# A two-helix minibinder against a SocA-like Panacea domain protein

The starting design is a 66-residue minibinder that lays two helices against the antitoxin SocA-like Panacea domain-containing protein from Pseudomonadota.

Target sequence: MFNEKKVSQMAAFFLEKGHGSMPVLKLMKLLYLADRESMDRYDEPISGDRMVSMPHGPVLSRTLELINGECSDTNDWSHWVTGRAGYEVGSAKHGPLNRDSLGALSDADIEVLTDTWDRFGQLGKYEIRDLTHTMCGEWTDPKGSMNPIPPRDVFLALGRNMQQANEAQERLAEAAIVDRLFATI

Starting design: GIQDLTKAQLEEWIPILRDYVSKKIIQVAKRIGEGDEGKTKRNTGKRDRSANMASKLENRLEELNS

Predicted starting complex, target first:
């Protein structure tokens, strides 16, 4: 299930690494690649966002809405991330960003984010975009629209066989049902 | 809260939580032989909360049936 607090802190992590700001396109690709890496290591994304194919590569759909200011009730997001200024987003700056400030993220999540930055953080926005078109086999060209990326397709692209990918997708769906039950109680 | 749930909701939700807990126990057991326990620690918090909630719902259902 989508966790705004987690994705907000993921964004804060990358923005600090980028010295306080970065292009929207670059931040979105880093967030997508971190969730993808977590699925590879742990069979679970960090943010729990929906993955979608767009013409400029794969994105996290609810996170894109947050970046674009298209959501109401964004207290967790706006605590960490300023509203976009043109094609850039920035850190909201709430004092030193250290491990203790990122309480929604596990140590395993921080390892994924660190490794994602180490691998891709030095790429320009167009370089990382182009990489996601080729590296992310789950991406399909939506020809000016958007196509959902089921978790199964991500797991297949990561090397799971069909049975493993179906089981991994089913476990994510079951976890989301449990999350909704807790939200209802 | 739990007191507001109907008998039908309790009967529906208890199996969902118990099935999730059981599947997570199996998943964690498979992962232990693959190395670092960091992966298992990430996955146990929701399992533990789900087991605790299932027990509370079971107690509530027992109250309604007595």
């Amino acid at each position: 299930m989508f966790n705004e607090k987690k994705v907000s802190q993921m964004a804060a992590f990358f923005l600090e690494k980028g010295h306080g700001s970065m292009p929207v396109l670059k931040l979105m690709k880093l967030l997508y690649l971190a969730d993808r890496e977590s699925m590879d290591r742990y069979d679970e994304p960090i943010s729990g966002d929906r993955m979608v194919s767009m013409p400029h590569g794969p994105v996290l759909s609810r996170t894109l809405e947050l970046i674009n200011g298209e959501c109401s009730d964004t207290n967790d997001w706006s605590h960490w991330v300023t509203g976009r200024a043109g094609y850039e987003v920035g850190s909201a700056k709430h004092g030193p960003l250290n491990r203790d400030s990122l309480g929604a993220l596990s140590d395993a999540d921080i390892e994924v984010l660190t490794d994602t930055w180490d691998r891709f953080g030095q790429l320009g926005k167009y370089e990382i975009r182009d990489l996601t078109h080729t590296m992310c086999g789950e991406w399909t060209d939506p020809k000016g629209s958007m196509n959902p990326i089921p978790p199964r397709d991500v797991f297949l692209a990561l090397g799971r066989n069909m049975q493993q990918a179906n089981e991994a997708q089913e476990r994510l769906a079951e976890a989301a049902i449990v999350d909704r039950l807790f939200a209802t109680i | 809260g739990i007191q507001d749930l109907t008998k039908a909701q309790l009967e529906e939700w208890i199996p969902i939580l118990r099935d999730y807990v059981s599947k997570k126990i199996i998943q964690v057991a498979k992962r232990i032989g693959e190395g670092d326990e960091g992966k298992t620690k990430r996955n146990t918090g929701k399992r533990d909360r789900s087991a605790n909630m299932a027990s509370k719902l079971e107690n509530r259902l027992e109250e309604l049936n007595s």

All structures and binding outcomes here are computed, and none is measured experimentally.

W13, I16, L17 and Y20 of binder helix 1, with M53 of helix 2, cover a largely nonpolar stretch at the target's C-terminus, from A175 to I185. Salt bridges link binder K23, K24, R31, R42 and K46 to target E174, E44, D43, D109 and D179, respectively. Each design mutates the current lead, meaning the best binder so far, which is initially the starting design.

## Along the target's C-terminal helix

Design 1 carries L17V and S50T, and is predicted to bind worse than the current lead. In the lead, binder L17 rests against target V178 and L181, while binder S50 grazes target V178 and F182. Both replacements branch close to the backbone, which helices tend to disfavor. The variant cannot be placed reliably on the target, and this design alone does not separate the two effects.

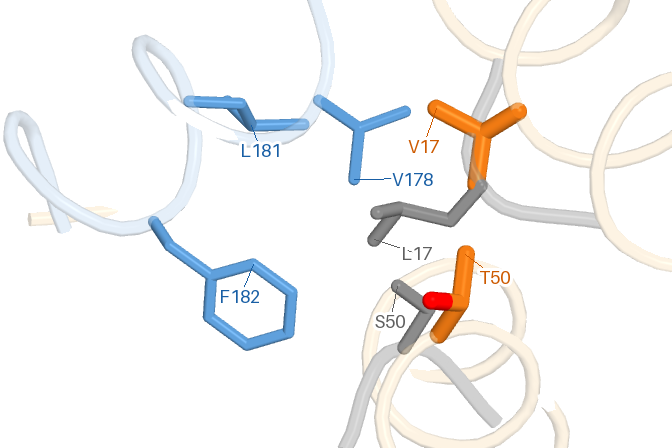
L17V and S50T near target V178, L181 and F182, with old side chains in gray, new ones in orange and target residues in blue. Each close-up shows one of several predicted models, with close polar atoms joined by dashes; the description keeps to bonds found in a majority of the models.

Design 2 combines L17P, Y20W and R42E. Computationally, it binds far less favorably than the current lead, and no dependable binding mode emerges. Proline may distort helix 1, and tryptophan may crowd the place where binder Y20 meets target A175 and V178. Binder R42 lies against target Y42, hydrogen-bonds to target S38 and the P45 backbone, and pairs with target D109, which glutamate would likely repel. Any of these changes could contribute.

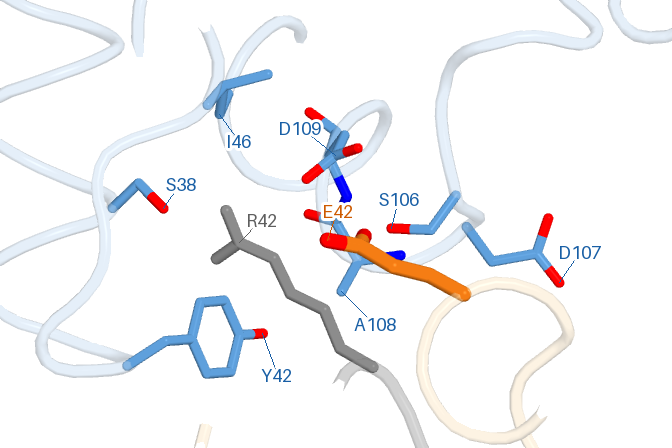
R42E laid onto the earlier design's pose, near target S38, Y42 and D109.

In design 3, L17V alone makes predicted binding go down. Its position on the target is uncertain, but the shorter valine plausibly fails to fill the space that leucine occupies beside target V178 and L181. This mutation could account for the loss in design 1, although the effect of S50T remains unknown.

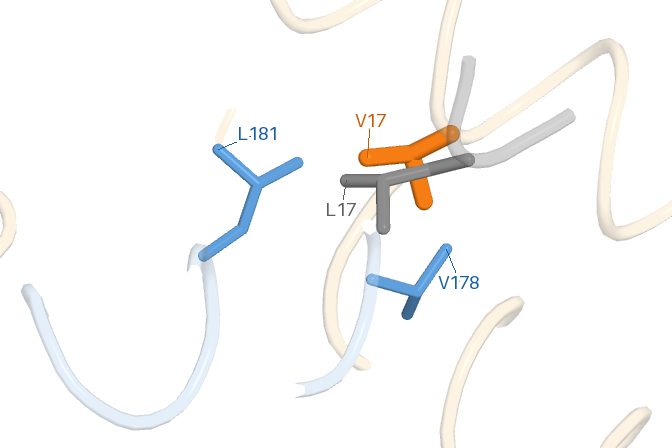
L17V beside target V178 and L181.

Relative to the current lead, design 4, with D19E, is expected to bind about the same. Binder D19 sits near the similarly negative target E174, whereas the longer glutamate makes no persistent target contact. Relieving that repulsion appears to matter little, and D19 stays.

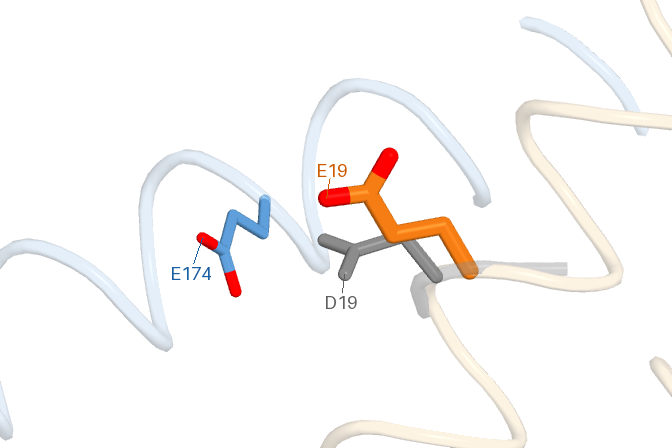
D19E beside target E174.

Computationally, design 5, carrying S50Q, binds unfavorably compared with the current lead. The small serine on binder helix 2 only brushes target V178 and F182. A longer polar side chain may be hard to accommodate beside these hydrophobic residues, though the modelled complex is too uncertain to show this.

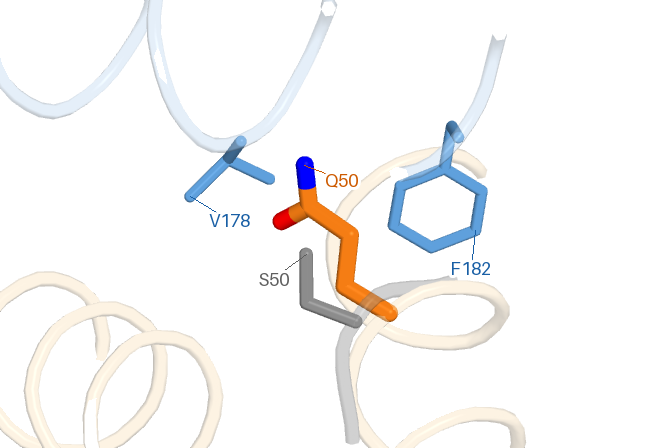
S50Q near target V178 and F182.

With Y20Q, in design 6, predicted binding drops sharply. Binder Y20 spreads its ring over target A175 and V178, and with glutamine there the binder finds no well-defined placement. A flexible amide likely makes a poor substitute for that broad surface. The starting design remains the lead.

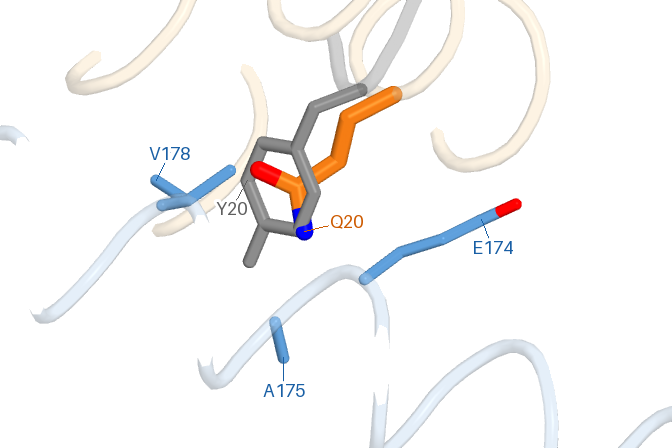
Y20Q near target E174, A175 and V178.

## Binder position 13 and the end of the target chain

Design 7 introduces W13F, which is predicted to bind better than the current lead. Phenylalanine meets the same target residues as tryptophan: L181, T184 and I185. Nearby, binder L17 loses its contact with target V178. The contacts do not explain the gain by themselves, but the smaller ring may sit more comfortably on this patch. W13F is carried forward.

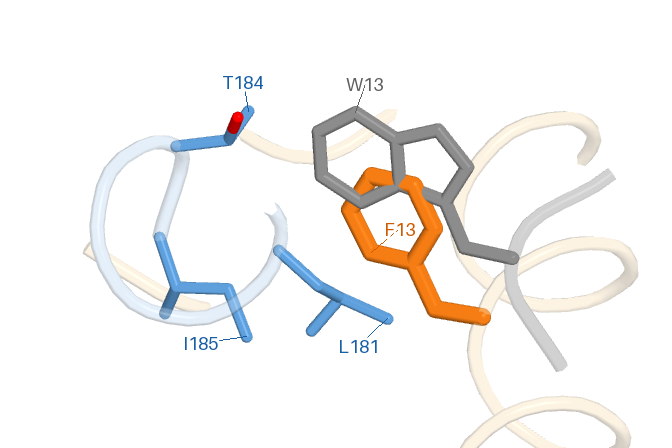
W13F against target L181, T184 and I185.

Design 8 adds G1Y, F13L and K24N, and its computed binding compares very unfavorably with the current lead. No trustworthy arrangement is found. In the lead, binder G1 and K24 only skim target I185 and E44, respectively, whereas F13 is seated against target L181, T184 and I185. Loss of the ring is a plausible cause, but it is not isolated from the added N-terminal bulk or the lost positive charge.

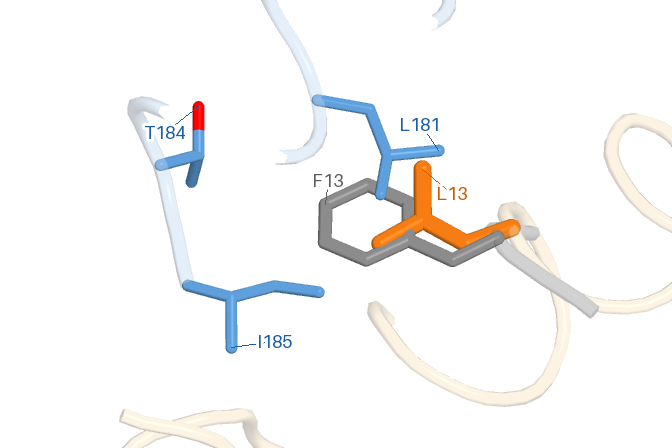
F13L laid onto the earlier design's pose, with target L181, T184 and I185.

## Around target Y42 and R171

Design 9 brings together I2V, Q27L and R42N, and predicted binding goes up. Binder position 2 stays in glancing contact with target I185. Binder L27, like the glutamine before it, leans on target R171 and may better suit the aliphatic part of that arginine. Binder N42 gives up the arginine's contacts with target S38, Y42 and D109. The gain belongs to the combination and need not mean that each mutation helps. All three enter the lead.

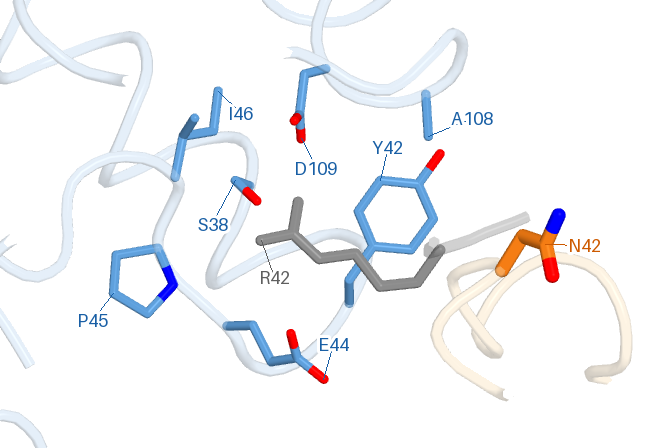
R42N near target S38, Y42, E44 and D109.

Relative to the current lead, L27H in design 10 is predicted to bind about the same. Histidine keeps the contact with target R171, and binder R31 no longer lies close to that like charge. Position 27 seems able to use either a ring or an aliphatic side chain. The lead keeps L27.

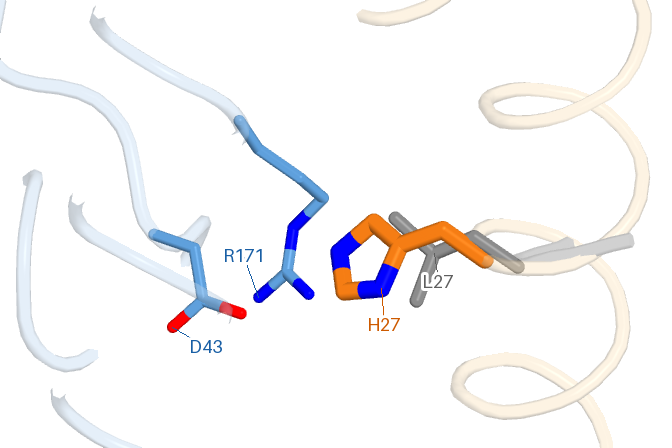
L27H near target D43 and R171.

## The surface from target E174 to I185

Computationally, design 11, carrying F13V, binds far less favorably than the current lead. Its docking is unresolved, but valine is probably too short to span target L181, T184 and I185 as phenylalanine does. Together with design 7, this suggests that binder position 13 benefits from a compact ring, and that shrinking it to valine goes too far.

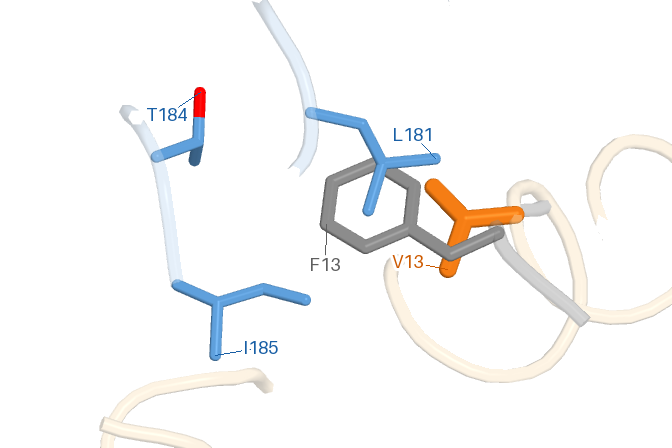
F13V laid onto the earlier design's pose, facing target L181, T184 and I185.

With L5W, in design 12, modelled binding falls steeply. Binder L5 lies in the loop before helix 1 and touches target I185. The tryptophan variant has no reliable fit, so crowding around the end of the target chain is only an inference from its much larger side chain.

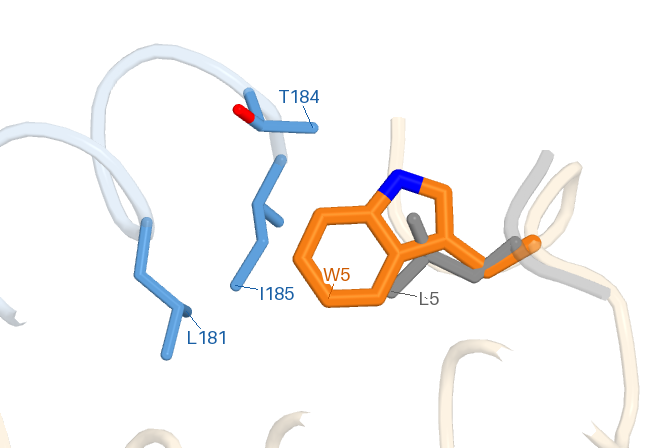
L5W laid onto the earlier design's pose, near target L181, T184 and I185.

Design 13, with Y20H, K46R and M53Y, is expected to bind far worse than the current lead. In the lead, binder Y20 covers target E174, A175 and V178; binder K46 touches target V178 and pairs with D179; and binder M53 lies against target F182 and I185. Histidine offers less surface, arginine reshapes the charged tip, and tyrosine replaces a flexible chain with a rigid ring. Without a credible model of the complex, none can be singled out.

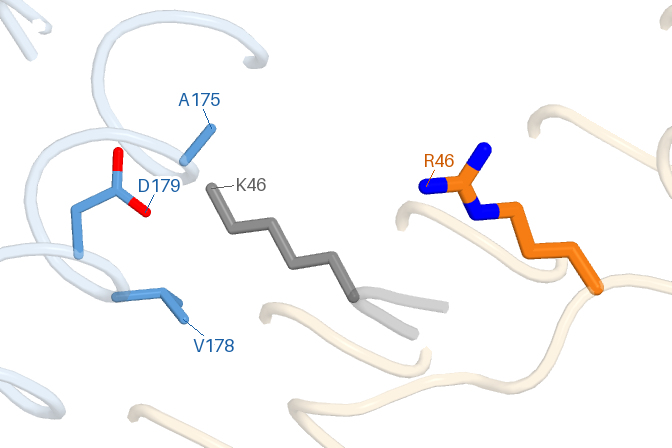
K46R laid onto the earlier design's pose, near target A175, V178 and D179.

Design 14 carries L57F, and its computed binding is much less favorable than the current lead's. Binder L57 reaches target I185 from helix 2, while the variant settles into no clear orientation. As at binder position 5, an aromatic ring may be too bulky for a space that suits leucine. Design 9 is still the lead.

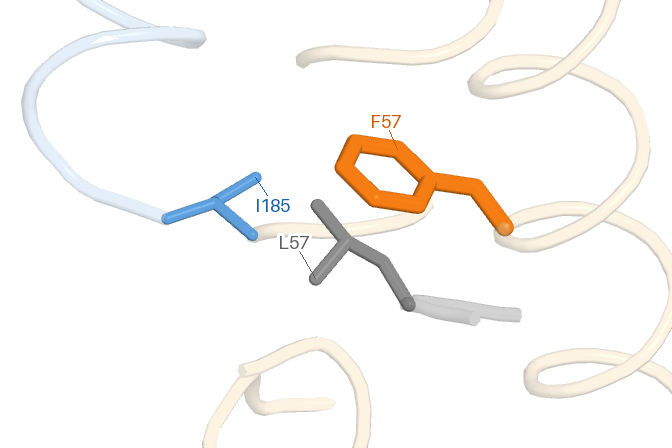
L57F beside target I185.

## Binder helix 2 and the region around target Y42

With K39F, in design 15, predicted binding stays about level. Binder K39 only grazes target R41 and Y42, whereas phenylalanine settles against Y42. Binder K41 loses its own contact with that tyrosine, binder K46 leaves target V178 and D179 for a salt bridge with E44, and binder R49 gains contact with target F182. These exchanges may cancel out, and the mutation is not kept.

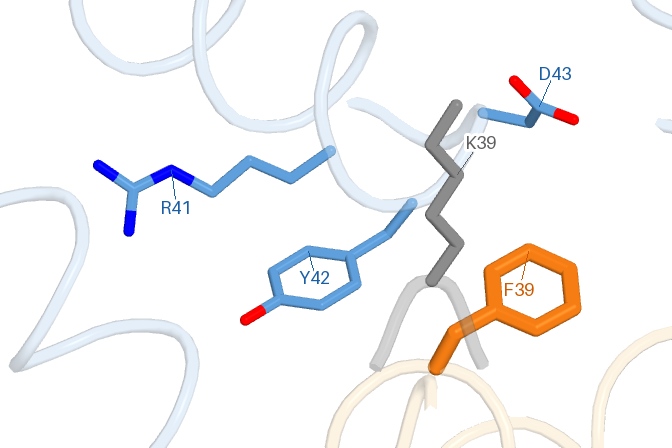
K39F near target R41, Y42 and D43.

Design 16 combines G1E, I16N and K41H, and is predicted to bind far worse than the current lead. In the lead, binder G1 brushes target I185, binder I16 contacts target L181, and binder K41 rests on target Y42 and A108. Placing polar asparagine against leucine is a likely cost, but the variant's contacts are uncertain and the other mutations may contribute.

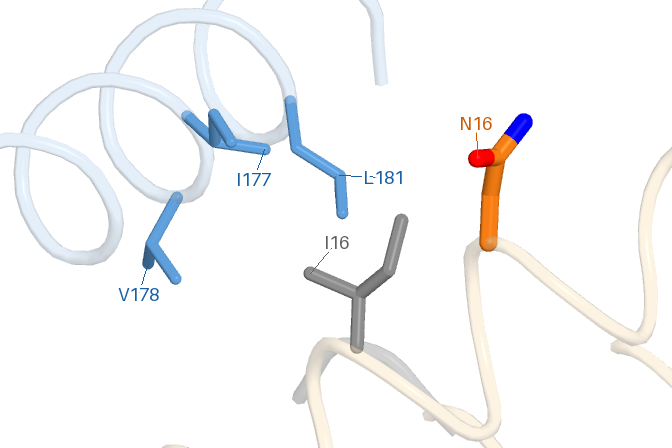
I16N laid onto the earlier design's pose, near target I177, V178 and L181.

Computationally, design 17, carrying N42R and N59A, binds far more favorably than the current lead. Binder N42 has no lasting target contact, whereas the restored arginine lies against target Y42 and forms salt bridges with target E44 and D109. Binder K39 gains contacts with target Y42 and D43, and binder K30 approaches the like charge of target R171. Binder K24, K41 and K46 lose contacts with target E44, Y42 and V178, respectively.

Arginine's fit to this acidic patch is the likelier explanation. However, although binder position 59 has no steady target contact before or after, alanine could stabilize helix 2, and neither mutation is tested alone. Both are kept.

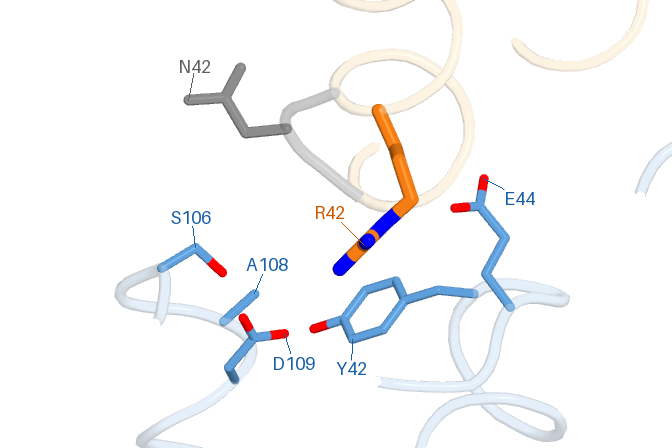
N42R near target Y42, E44 and D109.

## The whole interface

Design 17 is the best overall and is predicted to bind far better than the start, in a confidently modelled complex. Its net mutations are I2V, W13F, Q27L and N59A.

Final design: GVQDLTKAQLEEFIPILRDYVSKKIILVAKRIGEGDEGKTKRNTGKRDRSANMASKLEARLEELNS

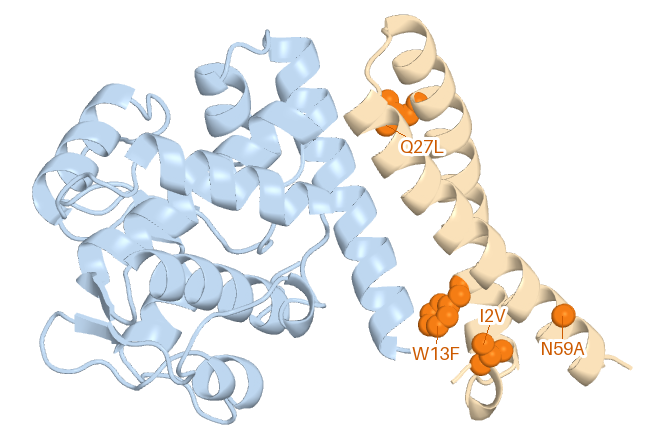
The final complex, with the target in pale blue, the binder in pale orange and side chains that differ from the start as orange spheres.

The predictions favor a closely fitted nonpolar surface over the target's C-terminal stretch. On the binder, that means phenylalanine at 13 against target L181, T184 and I185, tyrosine at 20 over target E174, A175 and V178, and leucines at 5, 17 and 57. Binder I16 and M53 complete this surface, though they are varied only alongside other positions. At binder position 50, small serine is preferred to glutamine.

Beside that surface, the predictions favor positive side chains facing the target's acidic groups. Binder R42 reaches target E44 and D109, supported by binder K46 at E44, binder R31 and K39 at D43, and binder K23 at E174. Binder positions 19, 27 and 39 tolerate the replacements tried. The binder changes to avoid, on these predictions, are valine at 13 or 17, glutamine in place of the ring at 20, and bulky aromatics at 5 or 57.